Side-chain swaps in a nanobody against a Myxococcia FAD-binding domain

The target is an FAD-binding FR-type domain-containing protein from Myxococcia, possibly one domain of it: MSSGPLNAQLTSVSPVSGDVSDLRFAMVSPPRLAFEPGQFVTLAVGTDAAGQPIRRSYSLANLTRRGDELRLLIKLLPDGAASDFFGHLAPGAEVYLTGPHGFFTLDAAHAGDVVFAVTGTGLAPVLPMLDELADRPRTGRRLLFWGLRSEADIFIREELEALCARAGAELRLHLSQPGPAWPGGGGRIVQPVLQALPTLEAPTFYMVGNGAMIRELKQSLIDLGVNRKKQIRTEAFFD

The starting nanobody, numbered sequentially like the target: QVQLQESGGGLVQPGGSLRLSCAASGTIVGGLYMGWYRQAPGKERELVASINLLGDDRYAESVEGRFTISRDNVKNTLYLQMNSLKPEDTAMYYCRDEVTQSWGQGTQVTVSS

Modelled complex:
């Protein structure tokens, strides 16, 4: 595993919602980063009161075949170290990071259905996973449940719909506080996933995002007979 | 930051068992994303097992079914239970905090006939 220091140069920052930005970096050293879908990188984004680095980890949202570019989908909260760090970066700036890290990766093969259950920027690691699945033989259904608060929080929808189409994945977007004209699903994604379970064949679940959602869904699936070790993969973000 | 100290290594016969410990001090360990790595002579350090913030454990294919990672939040200690050891498992074993990227000093495991 190659996890030494990496050098990359910011090439663009694009706001994609009120609090999420799409950051692109060109790899400098090494010129390409080899990673598996689902892995993350870690940046020093500041220094705490004791003089120690404040580090944040972000899932790679770029395609694995495009290792010369890194893509991060970052939720920037007011008054945070990450907001200060990224708010002072301009295109052309170099950053140092480490990675790739993590074991939340797409299984080499699936016997049956694949279910992604994500909230917010938990979508990020799923993008390279869907791209990889697009090149694999279909072994079953592929479902993506994406939970957000409201319509204003939706980002990269057109890109995601195109990627899902290439991967043969069904996108199910759920808003917990939708406006009255919203034609999609309401509420949180836990119940929709549980309602789908009886129709699934040997499913593997990939869950990313809000820790409370993951804990609730994981326990509910286990209570309904899903095997934790064989069928459930989880990742929580550190921010 | 986190200070890590591995222990529990030693000499063991093929088929034997060892339990490695990684004592953590400084930052509270219970919510940490932790891993066990190993490095055989002349080889790169490789990830063997990990446990995420939610307690989800994952393993390299070469040790699946034989090794178990676990955490004791009362003792602030990470464990690696290694069963059915093979000569190929001979290596220096390190624990790591994936968030701070802190390493321990390592503990040697030698599996010899």
């Amino acid at each position: 595993m190659s996890s030494g220091p990496l050098n990359a140069q910011l090439t663009s920052v694009s706001p994609v919602s009120g609090d999420v930005s799409d950051l692109r970096f060109a790899m400098v050293s090494p010129p390409r980063l080899a990673f598996e879908p689902g892995q993350f990188v870690t940046l020093a984004v500041g220094t705490d009161a004791a003089g120690q680095p404040i580090r944040r980890s972000y899932s790679l949202a770029n395609l694995t075949r495009r290792g010369d570019e890194l893509r991060l989908l970052i939720k920037l909260l007011p008054d945070g170290a990450a907001s200060d760090f990224f708010g002072h970066l301009a295109p052309g700036a170099e950053v140092y990071l480490t990675g790739p890290h993590g074991f939340f990766t797409l299984d080499a093969a699936h016997a049956g259905d694949v279910v992604f259950a994500v909230t917010g920027t938990g979508l990020a690691p799923v993008l390279p996973m869907l791209d990889e699945l697009a090149d694999r033989p279909r072994t079953g259904r592929r479902l993506l449940f994406w939970g957000l608060r409201s319509e204003a929080d939706i980002f990269i929808r057109e890109e995601l719909e195109a990627l899902c189409a290439r991967a043969g994945a069904e996108l199910r977007l759920h808003l917990s506080q939708p406006g009255p004209a919203w034609p999609g699903g309401g509420g949180r994604i836990v119940q929709p996933v549980l309602q789908a379970l009886p129709t699934l064949e040997a499913p593997t679940f990939y869950m990313v995002g809000n820790g409370a959602m993951i804990r609730e869904l994981k326990q509910s699936l286990i209570d309904l007979g899903v095997n934790r070790k064989k069928q459930i993969r989880t990742e929580a973000f550190f921010d | 930051q986190v200070q890590l100290q591995e222990s529990g290594g030693g000499l063991v016969q093929p088929g034997g068992s060892l339990r490695l410990s990684c004592a953590a001090s400084g930052t509270i360990v219970g919510g940490l994303y932790m891993g066990w790595y190993r490095q055989a002579p002349g080889k790169e350090r490789e990830l063997v097992a990990s446990i995420n913030l939610l307690g989800d454990d994952r393993y390299a294919e070469s040790v699946e079914g034989r090794f178990t990672i676990s955490r004791d939040n009362v003792k602030n200690t990470l464990y690696l239970q290694m069963n059915s050891l093979k000569p190929e498992d001979t290596a220096m074993y390190y624990c790591r905090d994936e968030v701070t990227q802190s390493w321990g000093q390592g503990t040697q495991v030698t599996v010899s006939s």

Nothing here was measured: every structure and every effect on binding is a model's prediction.

What does V29G + T100S, in CDR1 and CDR3, do to the starting design?

Result: Predicted affinity is much higher, and this variant becomes the parent, the best design so far. Binder Thr100 only grazed target Arg55, Ser100 has no lasting contact, and position 29 has none before or after. The pose shifts, bringing binder Tyr33 against target Gly102 and binder Leu54 against target Thr234 and Glu235, while a salt bridge to target Arg228 is lost. Smaller residues may permit better seating, but neither swap can be credited alone.

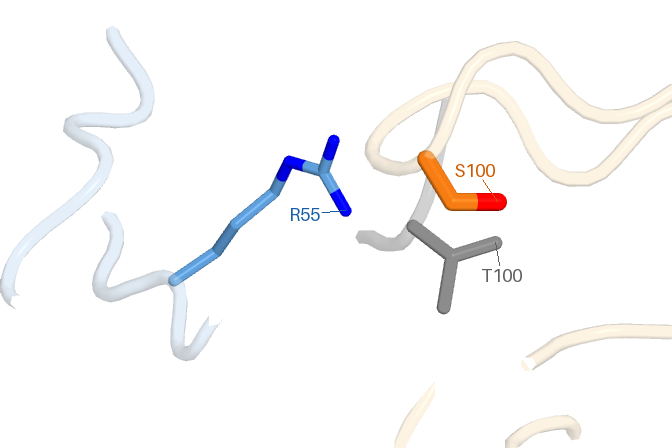
T100S near target Arg55, with the old side chain gray, the new one orange and target residues blue. Dashes in these pictures mark polar contacts in a single prediction; the text counts only contacts that most of the models share.

How does V99Q in CDR3 compare with the parent?

Result: The variant is far less likely to bind, by the model. Val99 rested against the target's Phe40 and Thr42, whereas glutamine only brushes Thr42, Arg55 and Ser57. This strand surface probably suits a compact hydrophobic group better than a long polar one.

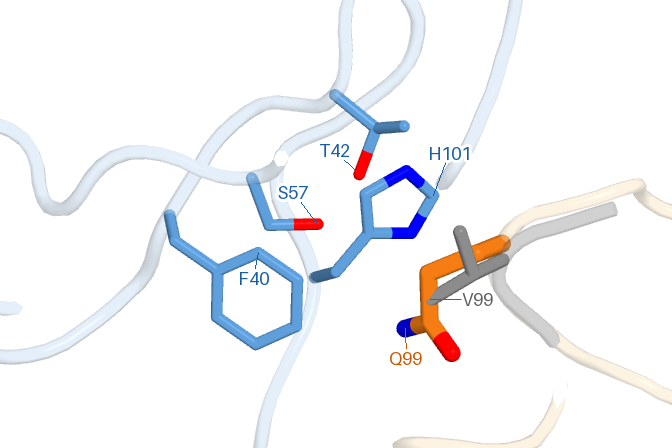
V99Q with target Phe40, Thr42, Ser57 and His101.

What follows from D56I in CDR2?

Result: A much weaker binder is expected, with no reliable pose. Asp56 lay against the target's Phe103 and Thr234, hydrogen-bonded to Thr234's backbone and side chain, and formed a salt bridge with Lys218. Isoleucine's side chain offers neither hydrogen bonds nor charge, which likely explains the loss.

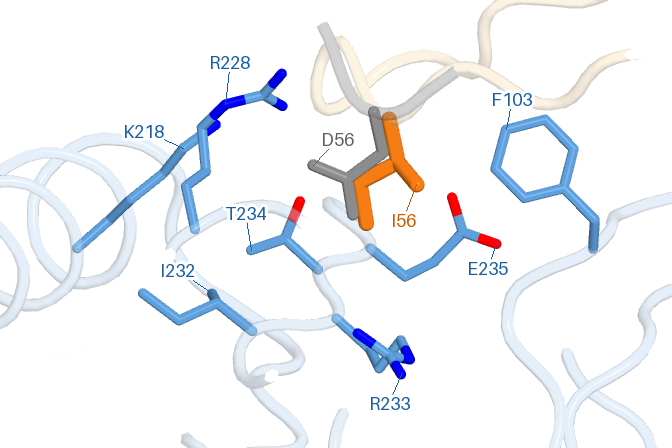
D56I laid onto the parent's pose, near target Phe103, Lys218 and Thr234.

What is the effect of Y33S in CDR1?

Result: The swap is predicted to be strongly deleterious. Tyr33 nestled against the target's Phe40, Gly102, Phe103 and Glu235, and hydrogen-bonded to Glu235. Serine just skims the first three. It keeps a hydroxyl, but apparently lacks the reach and surface that the ring supplies.

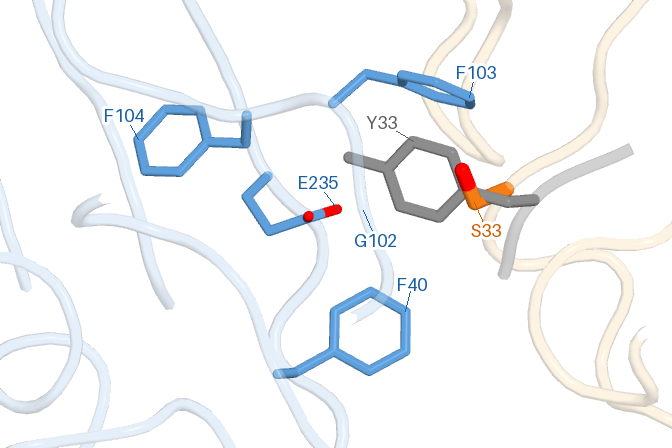
Y33S with target Phe40, Gly102, Phe103 and Glu235.

Back in CDR3, how does Q101S fare?

Result: Predicted affinity is essentially unchanged, and the parent stays. Gln101 hydrogen-bonded to the backbone of target Ser3, while serine makes no persistent contact. That bond to the target's N-terminal loop seems to be worth little.

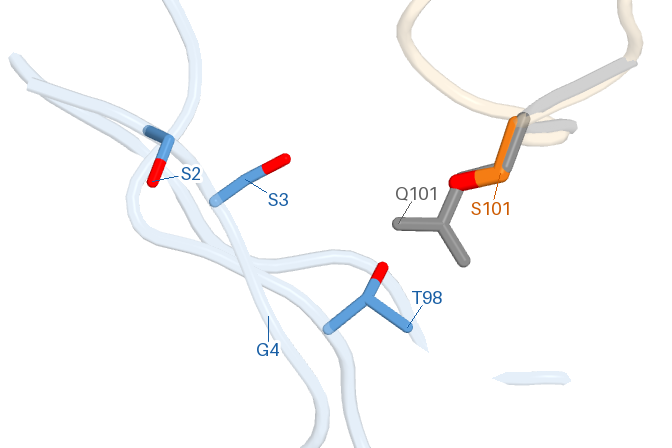
Q101S with target Ser2, Ser3, Gly4 and Thr98.

What happens with Y33G + L54Y, spanning CDR1 and CDR2?

Result: By the model, binding becomes far less likely, and no dependable pose emerges. Glycine removes the ring at 33. Leu54 had touched the target's helical Ile214 and the stretch from Thr234 to Ala236, where tyrosine might be too bulky. The two effects cannot be separated.

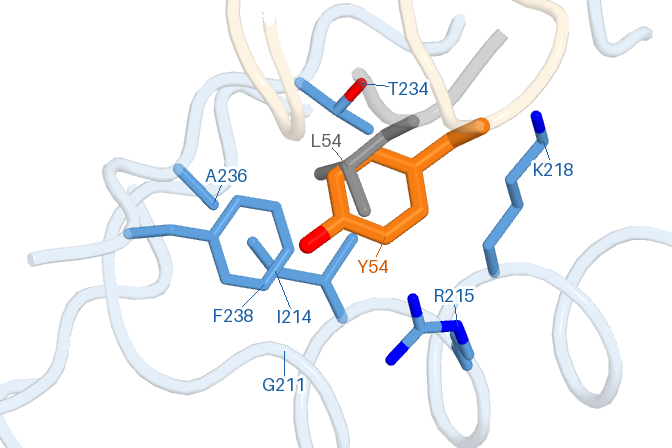
L54Y with target Ile214, Arg215, Lys218, Thr234 and Ala236.

In the same two loops, what does Y33R + Y59R do?

Result: Predicted affinity is far lower, and the model cannot place the binder with confidence. Arginine at 33 could in principle pair with target Glu235, but gives up the aromatic ring. Tyr59 only grazed target Lys229, which might repel an arginine. Either swap could be responsible.

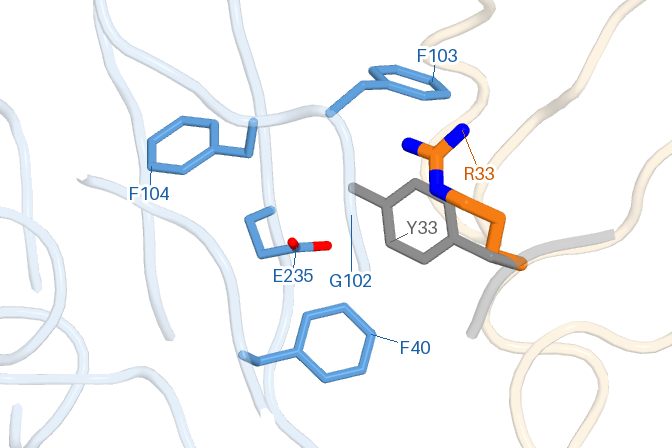
Y33R laid onto the parent's pose, near target Phe40, Phe103 and Glu235.

How does the binder respond to E98T in CDR3?

Result: It is expected to be much weaker. Glu98 scarcely met target His101, and threonine actually sits against it, but binder Val99 loses target Phe40. The β-branched residue may reshape the loop, though the contacts hardly explain so large a drop.

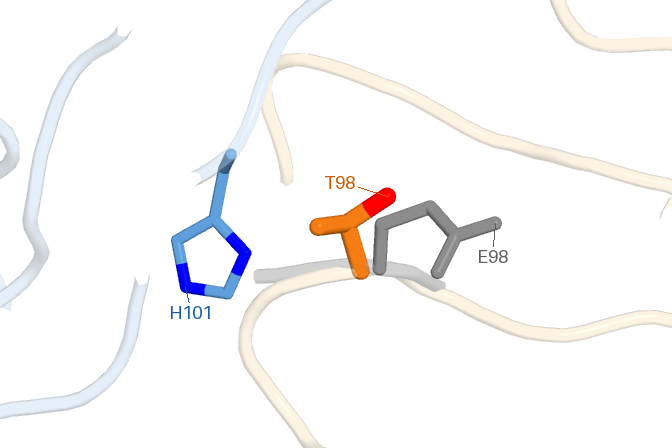
E98T beside target His101.

Two residues along, what does S100L do?

Result: Predicted affinity is higher, and the variant becomes the parent. Ser100 had no regular partner, whereas leucine lies against target Arg55, and binder Val99 now also reaches target His101. Arginine's hydrocarbon stem can be a good surface for a nonpolar side chain, which plausibly accounts for the gain.

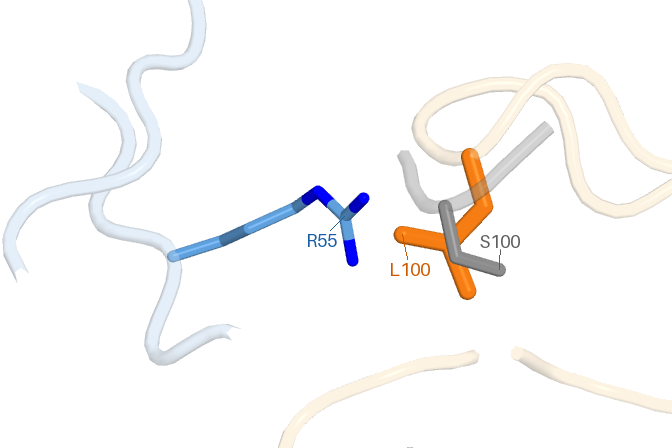
S100L beside target Arg55.

With Leu100 in place, what is the effect of Y33L?

Result: The model rates this variant less likely to bind. Leucine keeps the target's Gly102 and Phe103 but loses Phe40 and Glu235, along with the hydrogen bonds that Tyr33 makes in this parent to Glu235 and the Phe103 backbone. Hydrophobic bulk seems to replace only part of tyrosine's role.

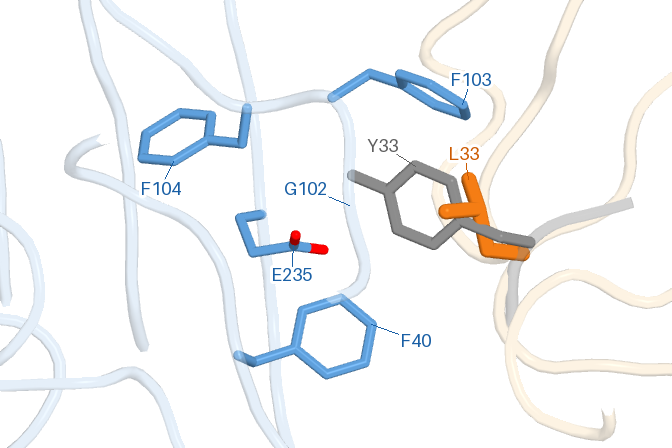
Y33L with target Phe40, Gly102, Phe103 and Glu235.

What about Y33L + L54H?

Result: Together the swaps are predicted to be strongly deleterious. Leu33 now touches only target Phe103. His54 keeps the target's Ile214, Thr234 and Glu235 and hydrogen-bonds to the Glu235 backbone, but loses Ala236 and Leu54's backbone bond to Lys218. The drop exceeds that of Y33L alone, suggesting that a polar ring suits this site less than an aliphatic chain.

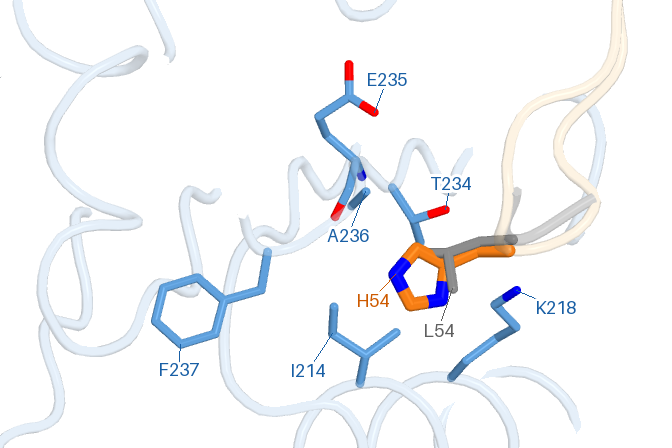
L54H with target Ile214, Lys218, Thr234, Glu235 and Ala236.

How does Y33A + V99Q compare with the parent?

Result: This is expected to be a far weaker binder. The pose moves, and Ala33 retains only target Phe103. Gln99 meets the target's Phe40 and Thr42 and hydrogen-bonds to Ser57, but loses His101. The new bond evidently cannot offset changes at two positions that were each sensitive alone.

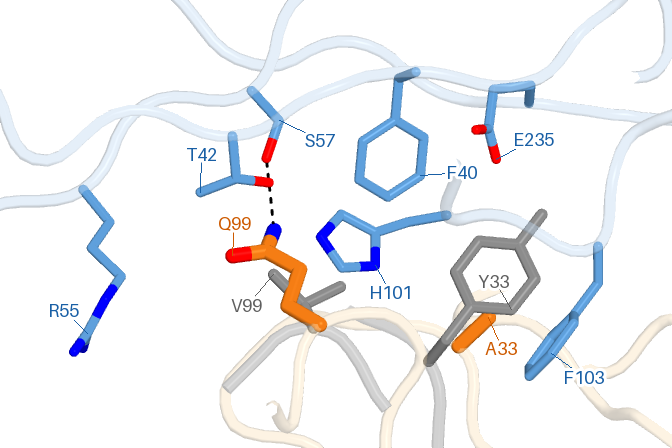
Y33A + V99Q with target Phe40, Thr42, Ser57, Phe103 and Glu235.

Returning to CDR2, what does D56Y do?

Result: Predicted affinity falls steeply, leaving no trustworthy pose. In this parent Asp56 has no salt bridge to target Lys218, but still hydrogen-bonds to target Thr234. With the isoleucine variant, this suggests that the site needs a small acceptor close to the strand, a role tyrosine's distant hydroxyl cannot fill.

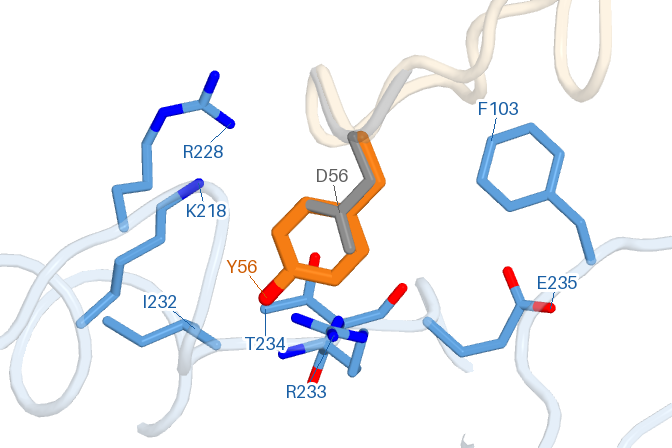
D56Y laid onto the parent's pose, near target Phe103, Arg233 and Thr234.

And the neighbouring pair, G55N + D56Y?

Result: The variant is much less likely to bind, by the model, and its placement is again uncertain. Gly55 made only glancing contact with target Arg228. Because D56Y alone does similar damage, we learn only that Asn55 does not rescue it.

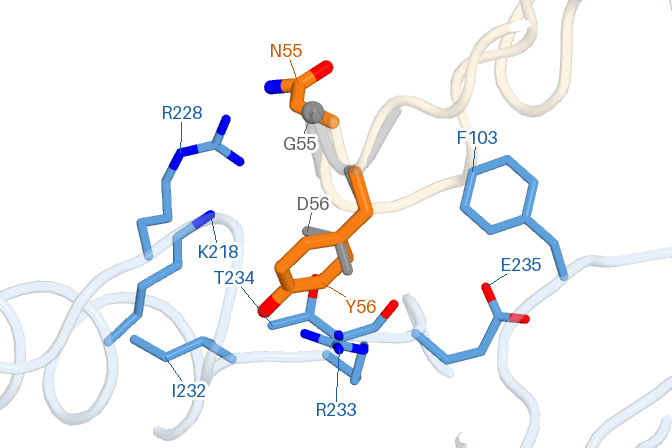
G55N + D56Y laid onto the parent's pose, near target Lys218, Arg228 and Thr234.

What comes of S50N + L54M, both in CDR2?

Result: A stronger binder is expected, and it becomes the parent. Asn50 sits against target Phe103, as serine did. Met54 trades target Glu235 for Arg215, keeping Ile214, Thr234, Ala236 and the backbone bond to Lys218. Binder Asn52 also gains target Phe103, and binder Ile28 gains target Ile54. This variant alone cannot show which swap matters.

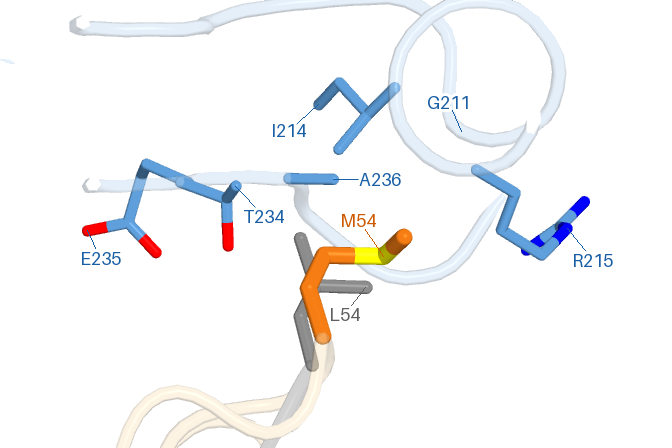
L54M with target Ile214, Arg215, Thr234 and Ala236.

What does M54L do when Asn50 is retained?

Result: The reversal is predicted to be neutral, so the parent keeps Met54. Leucine regains target Glu235 and gives up Arg215. Either flexible hydrophobic chain seems to serve, which points to Asn50 as the likelier source of the preceding gain. Asparagine may cover target Phe103 better than serine, though the contacts do not settle this.

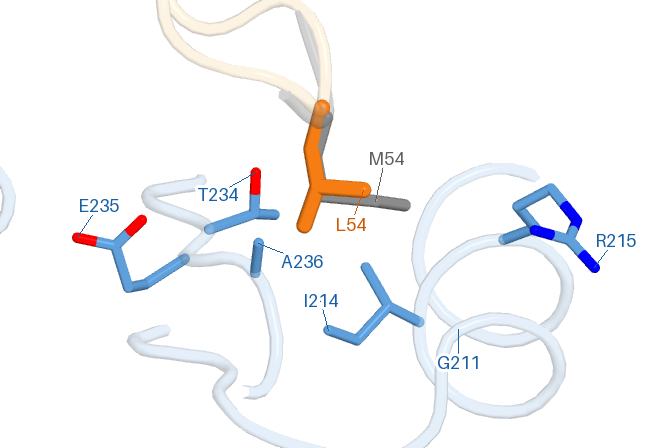
M54L with target Ile214, Arg215, Glu235 and Ala236.

How does Y33F + D57S, in CDR1 and CDR2, fare?

Result: Predicted affinity is much lower. Lacking the hydroxyl, Phe33 keeps the target's Gly102 and Phe103 but loses Phe40, Glu235 and both hydrogen bonds. Asp57 held target Lys229 through a salt bridge and a backbone hydrogen bond, whereas serine merely brushes Phe103. Both losses plausibly matter, but their shares are unknown.

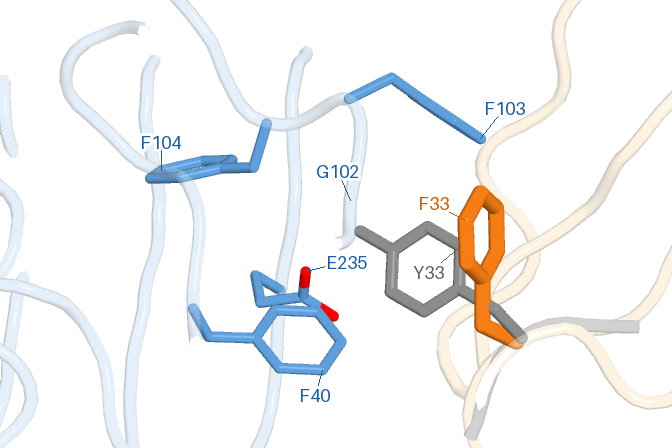
Y33F with target Phe40, Gly102, Phe103 and Glu235.

The best design overall carries V29G + S50N + L54M + T100L. It has a confidently modelled interface and is expected to be a much stronger binder than the start: QVQLQESGGGLVQPGGSLRLSCAASGTIGGGLYMGWYRQAPGKERELVANINLMGDDRYAESVEGRFTISRDNVKNTLYLQMNSLKPEDTAMYYCRDEVLQSWGQGTQVTVSS

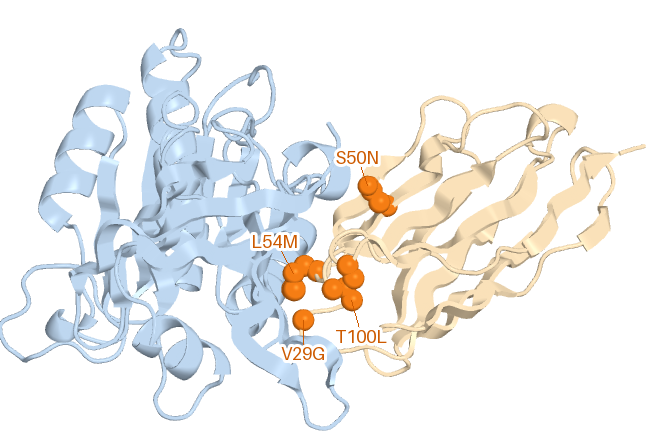
The final complex, target pale blue and binder pale orange, with side chains that differ from the start as orange spheres.

The predictions favor a binder that surrounds the target's Phe103 while holding its strand at Thr234 and Glu235. Binder position 33 calls for tyrosine, whose ring and hydroxyl together span target Phe40, Phe103 and Glu235. Position 56 calls for aspartate, hydrogen-bonded to target Thr234. Compact hydrophobic side chains suit the other patches: valine at 99 against target Phe40 and Thr42, leucine at 100 against Arg55, and leucine or methionine at 54 against Ile214 and Ala236.

The model also favors keeping Glu98 and probably Asn50, while Gln101 can give way to serine. Gly29 and the salt bridge from Asp57 to target Lys229 are reasonable to retain, though neither was tested alone. The predictions argue against replacing Tyr33, putting hydrophobic or bulky residues at 56, placing glutamine at 99 and, less certainly, introducing rings at 54.